Student: How does a nanobody grip a surface where hydrophobic side chains, which favor burial, lie among acids and amides that need water or polar partners? That is the problem at this site on a bacterial histidine kinase.

The target sequence is: MIDFIARNFQDNHLAGLLIGKYYRAKELGLELIFDPACFVDRLPTALSHNEWISIVGNLLDNAYNASLRQPQGSKQIECLINSDGQEVIIEIADQGCGIDEALRDRIFERGVTSSASKDHGIGLWLVRSYVEQAGGSIVVENNIPFGTIFTLYIPLTRDEHHG

The starting nanobody is: QVQLQESGGGLVQPGGSLRLSCAASGRTDGIRTMSWFRQAPGKEREFVATAYTLSDSTFYADSVQGRFTVSRDNAKNTVYLQMNSLKPEDTAVYYCAILVFLSGSGSTVYWGQGTQVTVSS

Tutor: We can compare each mutant with the template, meaning the best design so far. Every verdict on binding is computed from a predicted structure, and neither is measured. Numbering runs sequentially along each chain, without an antibody scheme.

Student: What does T to H at position 50, in CDR2, do?

Tutor: It is expected to reduce affinity sharply. T50 rests against the target's loop residue P145, and with histidine no reliable binding arrangement emerges. The ring may be too large for that space.

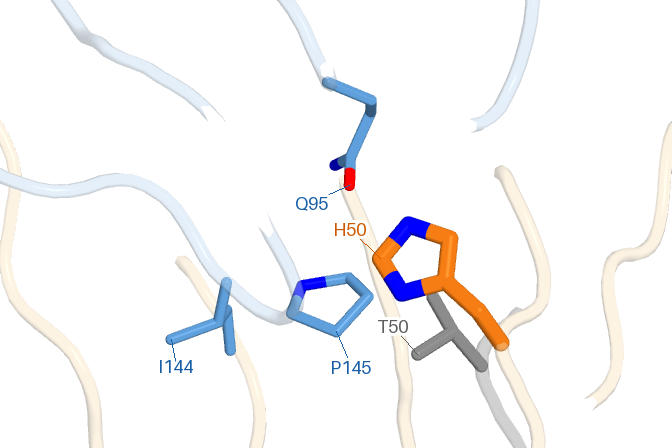
T to H at position 50, with the old side chain in gray, the new one in orange, and target Q95, I144 and P145 in blue. Only one of the repeated predictions is pictured each time, with dashes for its possible hydrogen bonds; the text follows the consensus of the predictions, so the two can differ.

Student: And L to F at position 54, in the same loop?

Tutor: A large reduction in affinity is expected. Leucine lies against target D35 and E78, whereas the mutant cannot be placed with confidence. A broad, rigid ring probably fits poorly beside those acids.

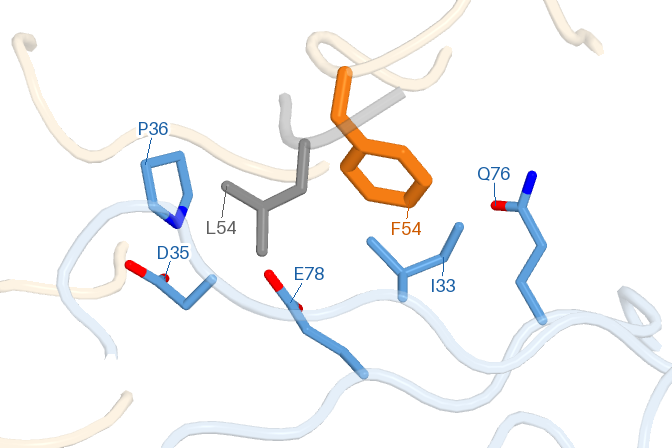
L to F at position 54, near target I33, D35 and E78.

Student: What about S to K at position 107, in CDR3?

Tutor: Predicted affinity is about the same, so serine stays. It hydrogen bonds to target E91 and has a backbone hydrogen bond with E141. Lysine might seem suited to those acids, but it leans on target I149 instead, perhaps an even trade.

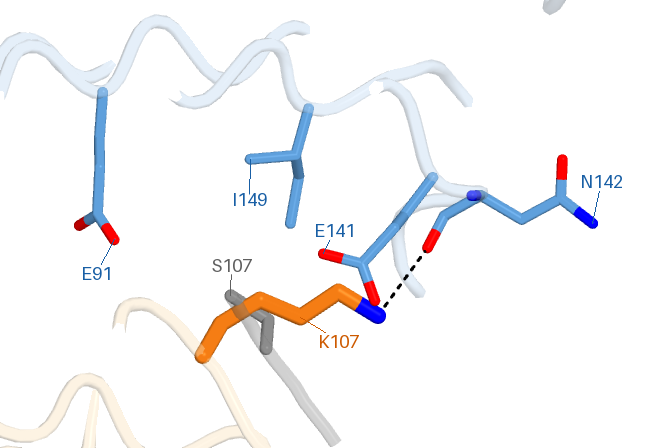
S to K at position 107, with target E91, E141 and I149.

Student: How does S to E at position 105 fare?

Tutor: This mutation is expected to enhance affinity, and the mutant becomes the template. The backbone hydrogen bond between this CDR3 position and target Y153 gives way to a glancing contact, and binder S107 loses its backbone bond with target E141. These contacts do not explain the gain.

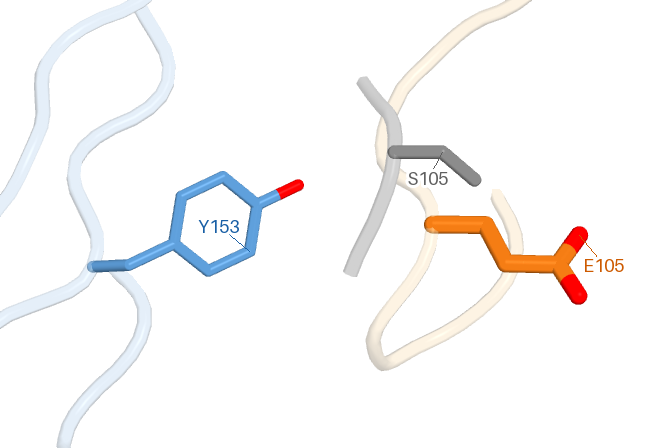
S to E at position 105, beside target Y153.

Student: And S to I at position 103?

Tutor: Affinity is expected to be enhanced, so I103 joins E105 in the template. Serine only grazes target I89, while isoleucine reaches L80 on a target strand. That hydrophobic contact plausibly outweighs the losses elsewhere in CDR3, where L99 leaves target I149 and G106 gives up its backbone bond to target Y153.

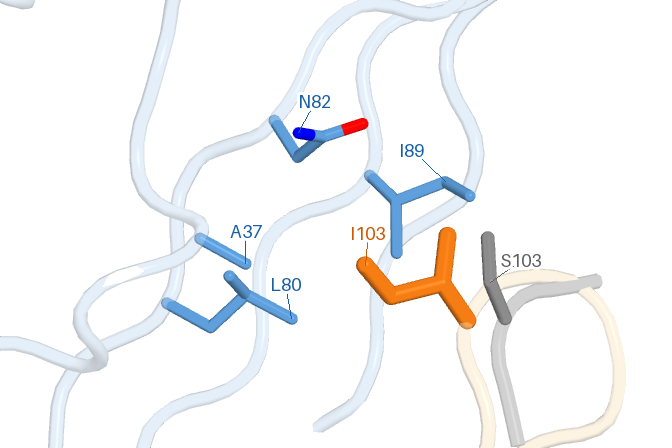
S to I at position 103, with target L80, N82 and I89.

Student: What happens with L to N at position 99?

Tutor: Expected affinity hardly changes, and leucine is kept. Both side chains contact target I144. Asparagine adds a hydrogen bond to target N143, while binder T33 loses contact with I144, so the effects may cancel.

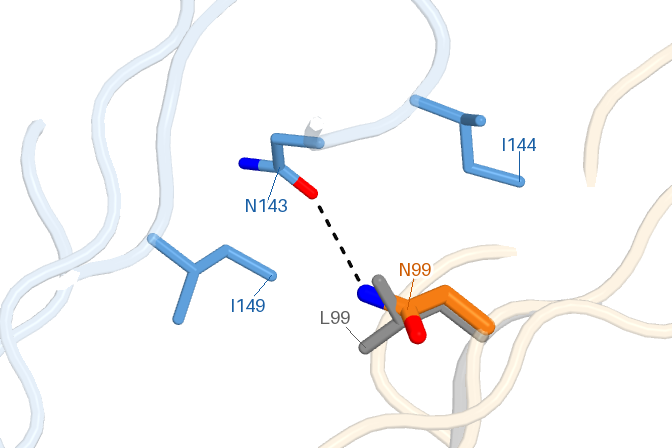
L to N at position 99, with target N143, I144 and I149.

Student: Back in CDR2, what about Y to L at position 52?

Tutor: That is expected to reduce affinity. Tyrosine lies across target S74, Q76, Q95 and P145 and hydrogen bonds to Q95. Leucine merely brushes this area, and added contacts from binder F59 and L99 do not compensate. A flat ring seems to cover these polar groups better than a branched chain.

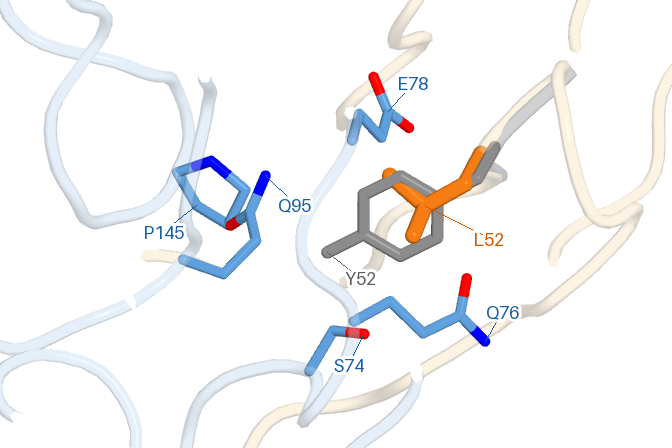
Y to L at position 52, with target S74, Q76 and Q95.

Student: And F to S at position 59?

Tutor: No real shift in affinity is predicted, so the template stands. Phenylalanine covers the target loop at Q72, G73 and S74, while serine makes no lasting contact. Elsewhere, binder L99 regains target I149 and binder T33 leaves target I144. The ring apparently contributes less than its contacts suggest.

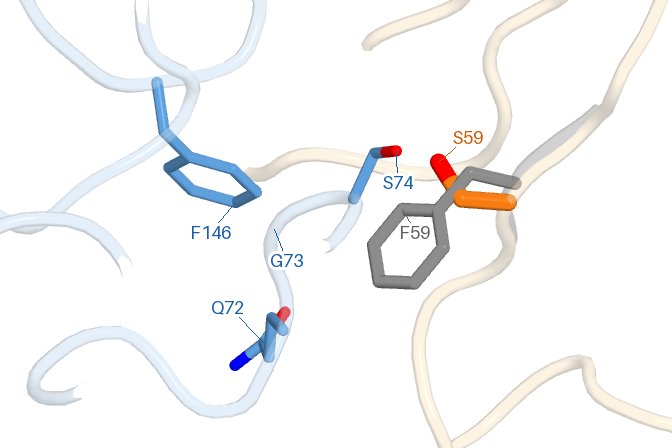
F to S at position 59, with target Q72, G73, S74 and F146.

Student: What does S to Y at position 35, in CDR1, do?

Tutor: It is expected to reduce affinity greatly. Serine just reaches target I144 and P145, and the tyrosine mutant has no dependable predicted placement. There is probably too little room for the ring against that loop.

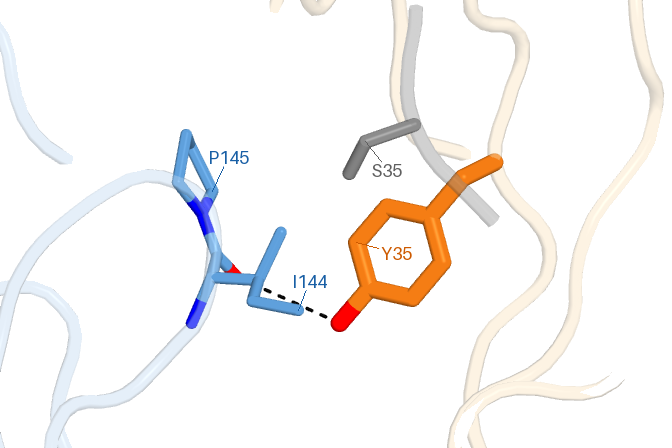
S to Y at position 35, beside target I144 and P145.

Student: How about T to S at position 50?

Tutor: Affinity is expected to stay about level, and threonine remains. Serine keeps the contact with target P145, so the methyl group looks dispensable. Taken with the histidine mutant, this suggests that small size matters here.

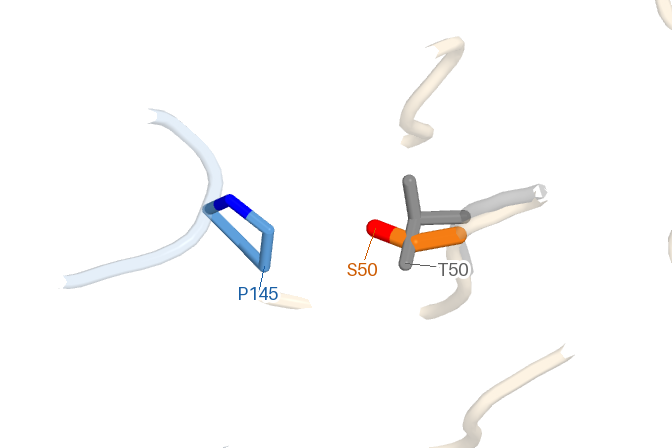
T to S at position 50, beside target P145.

Student: Suppose we combine Y to D at position 52, G to S at position 104 and V to T at position 109?

Tutor: Together they are expected to reduce affinity severely. The nanobody is modelled in a different pose, with D52 leaving the tyrosine's patch for target S54, L126 and Y130. Position 104 skims target R24 instead of I89, and position 109 trades packing against target I144 for a faint touch on D119. New contacts need not mean a better interface, and no single mutation can be blamed.

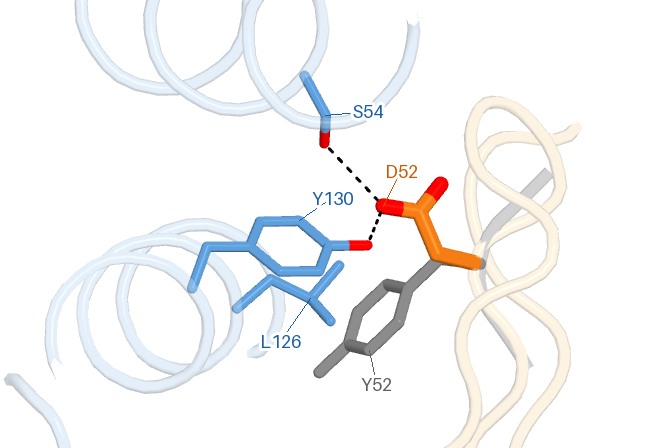
Y to D at position 52, with the old binder laid onto the new pose near target S54, L126 and Y130.

Student: What about L to N at position 54, L to G at position 99 and I to A at position 103?

Tutor: Much reduced affinity is expected. In the template, these residues meet the target at D35 and E78, at I144, and at L80, respectively. The mutant finds no convincing pose, perhaps because so much nonpolar surface disappears at once.

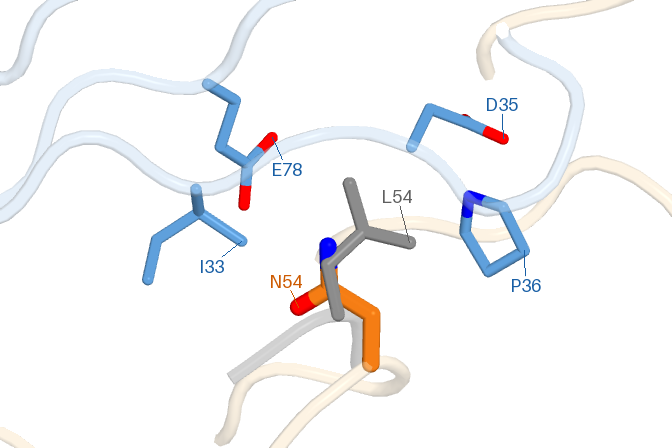
L to N at position 54, with the mutant laid onto the template's pose near target D35 and E78.

Student: And T to W at position 33, T to F at position 50 and L to R at position 54?

Tutor: This set is expected to reduce affinity steeply. The template's threonines contact target I144 and P145, and its leucine contacts D35 and E78, but the mutant's placement is uncertain. Arginine could in principle pair with those acids, yet every replacement is larger, so crowding is a plausible cause.

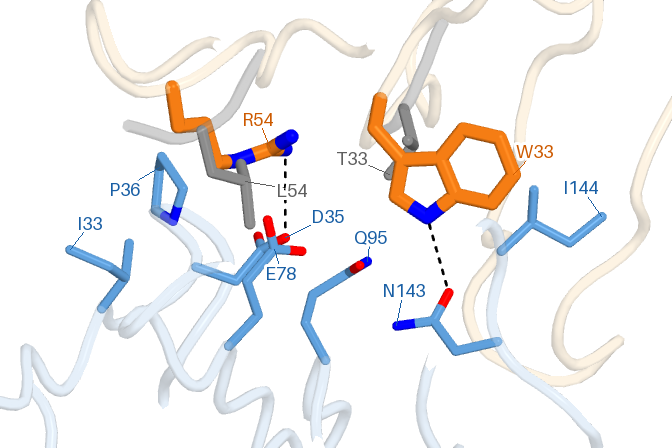
T to W at position 33 and L to R at position 54, with target D35, E78 and I144.

Student: What comes of S to N at position 35, Y to F at position 52 and T to V at position 53?

Tutor: The combination is expected to enhance affinity, and all three enter the template. Binder N35 settles against target I144, which serine hardly reaches. F52 still covers target S74, Q76 and Q95, though without the hydrogen bond or the P145 contact. Position 53 makes no stable target contact before or after. Binder L99 also recovers target I149, while binder T33 loses I144. A closer fit at position 35 may help, but the mutations' effects cannot be separated.

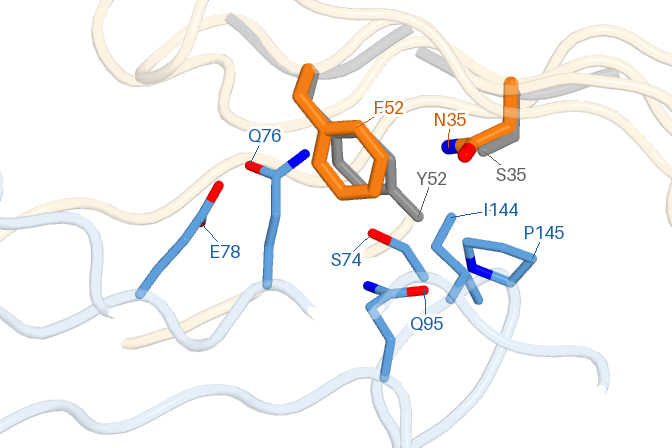
Y to F at position 52 and S to N at position 35, with target S74, Q76, Q95 and I144.

Student: What does L to N at position 54 do alone?

Tutor: It is expected to reduce affinity, so leucine stays. Asparagine replaces packing against target D35 and E78 with a hydrogen bond to D35. Binder F52 gains contact with E78, but binder R32 loses its salt bridge to that acid. Leucine's shape may help hold this neighborhood together.

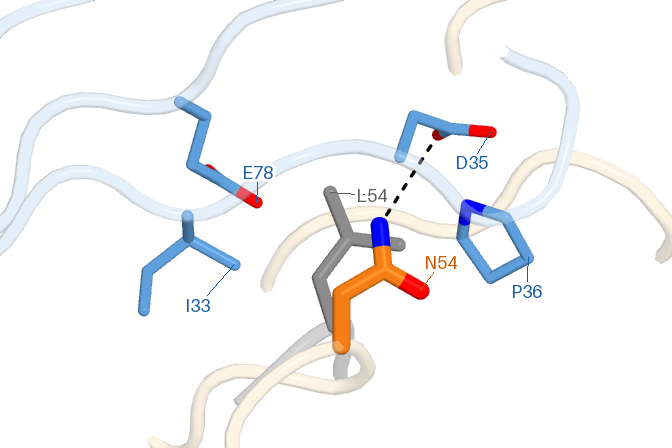
L to N at position 54, with target I33, D35, P36 and E78.

Student: Which design is best overall?

Tutor: The one carrying N35, F52, V53, I103 and E105. Its interface is confidently predicted, and its expected affinity is far above that of the starting nanobody.

Its sequence is: QVQLQESGGGLVQPGGSLRLSCAASGRTDGIRTMNWFRQAPGKEREFVATAFVLSDSTFYADSVQGRFTVSRDNAKNTVYLQMNSLKPEDTAVYYCAILVFLIGEGSTVYWGQGTQVTVSS

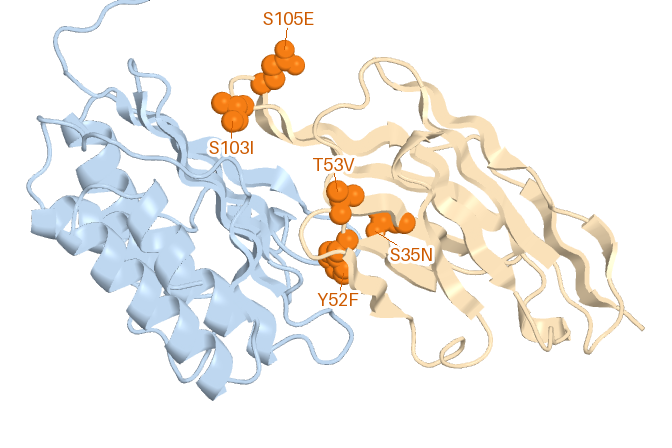
The whole final complex, with the target in pale blue, the binder in pale orange, and side chains that differ from the start as orange spheres.

Student: So what does this target want from a binder?

Tutor: The predictions favor hydrophobic cover for the target's strands, with binder F101 and I103 around L80. The target loop from I144 to F146 is enclosed by binder N35, T50, L99 and V109, together with framework F37 and F47. Polar partners complete the interface: binder R32 pairs with target D35, E78 and E91, while binder S55 and S57 hydrogen bond to target Q76. Several of these roles rest on modelled contacts alone.

Among the binder positions varied, the predictions favor a small residue at 50, an aromatic ring at 52, leucine at 54, isoleucine at 103 and, for unclear reasons, glutamate at 105. Positions 59, 99 and 107 each tolerate a polar replacement. The predictions argue against bulky rings at 35, 50 and 54, and against giving up the close fit at 54 merely to offer a nearby acid a polar partner.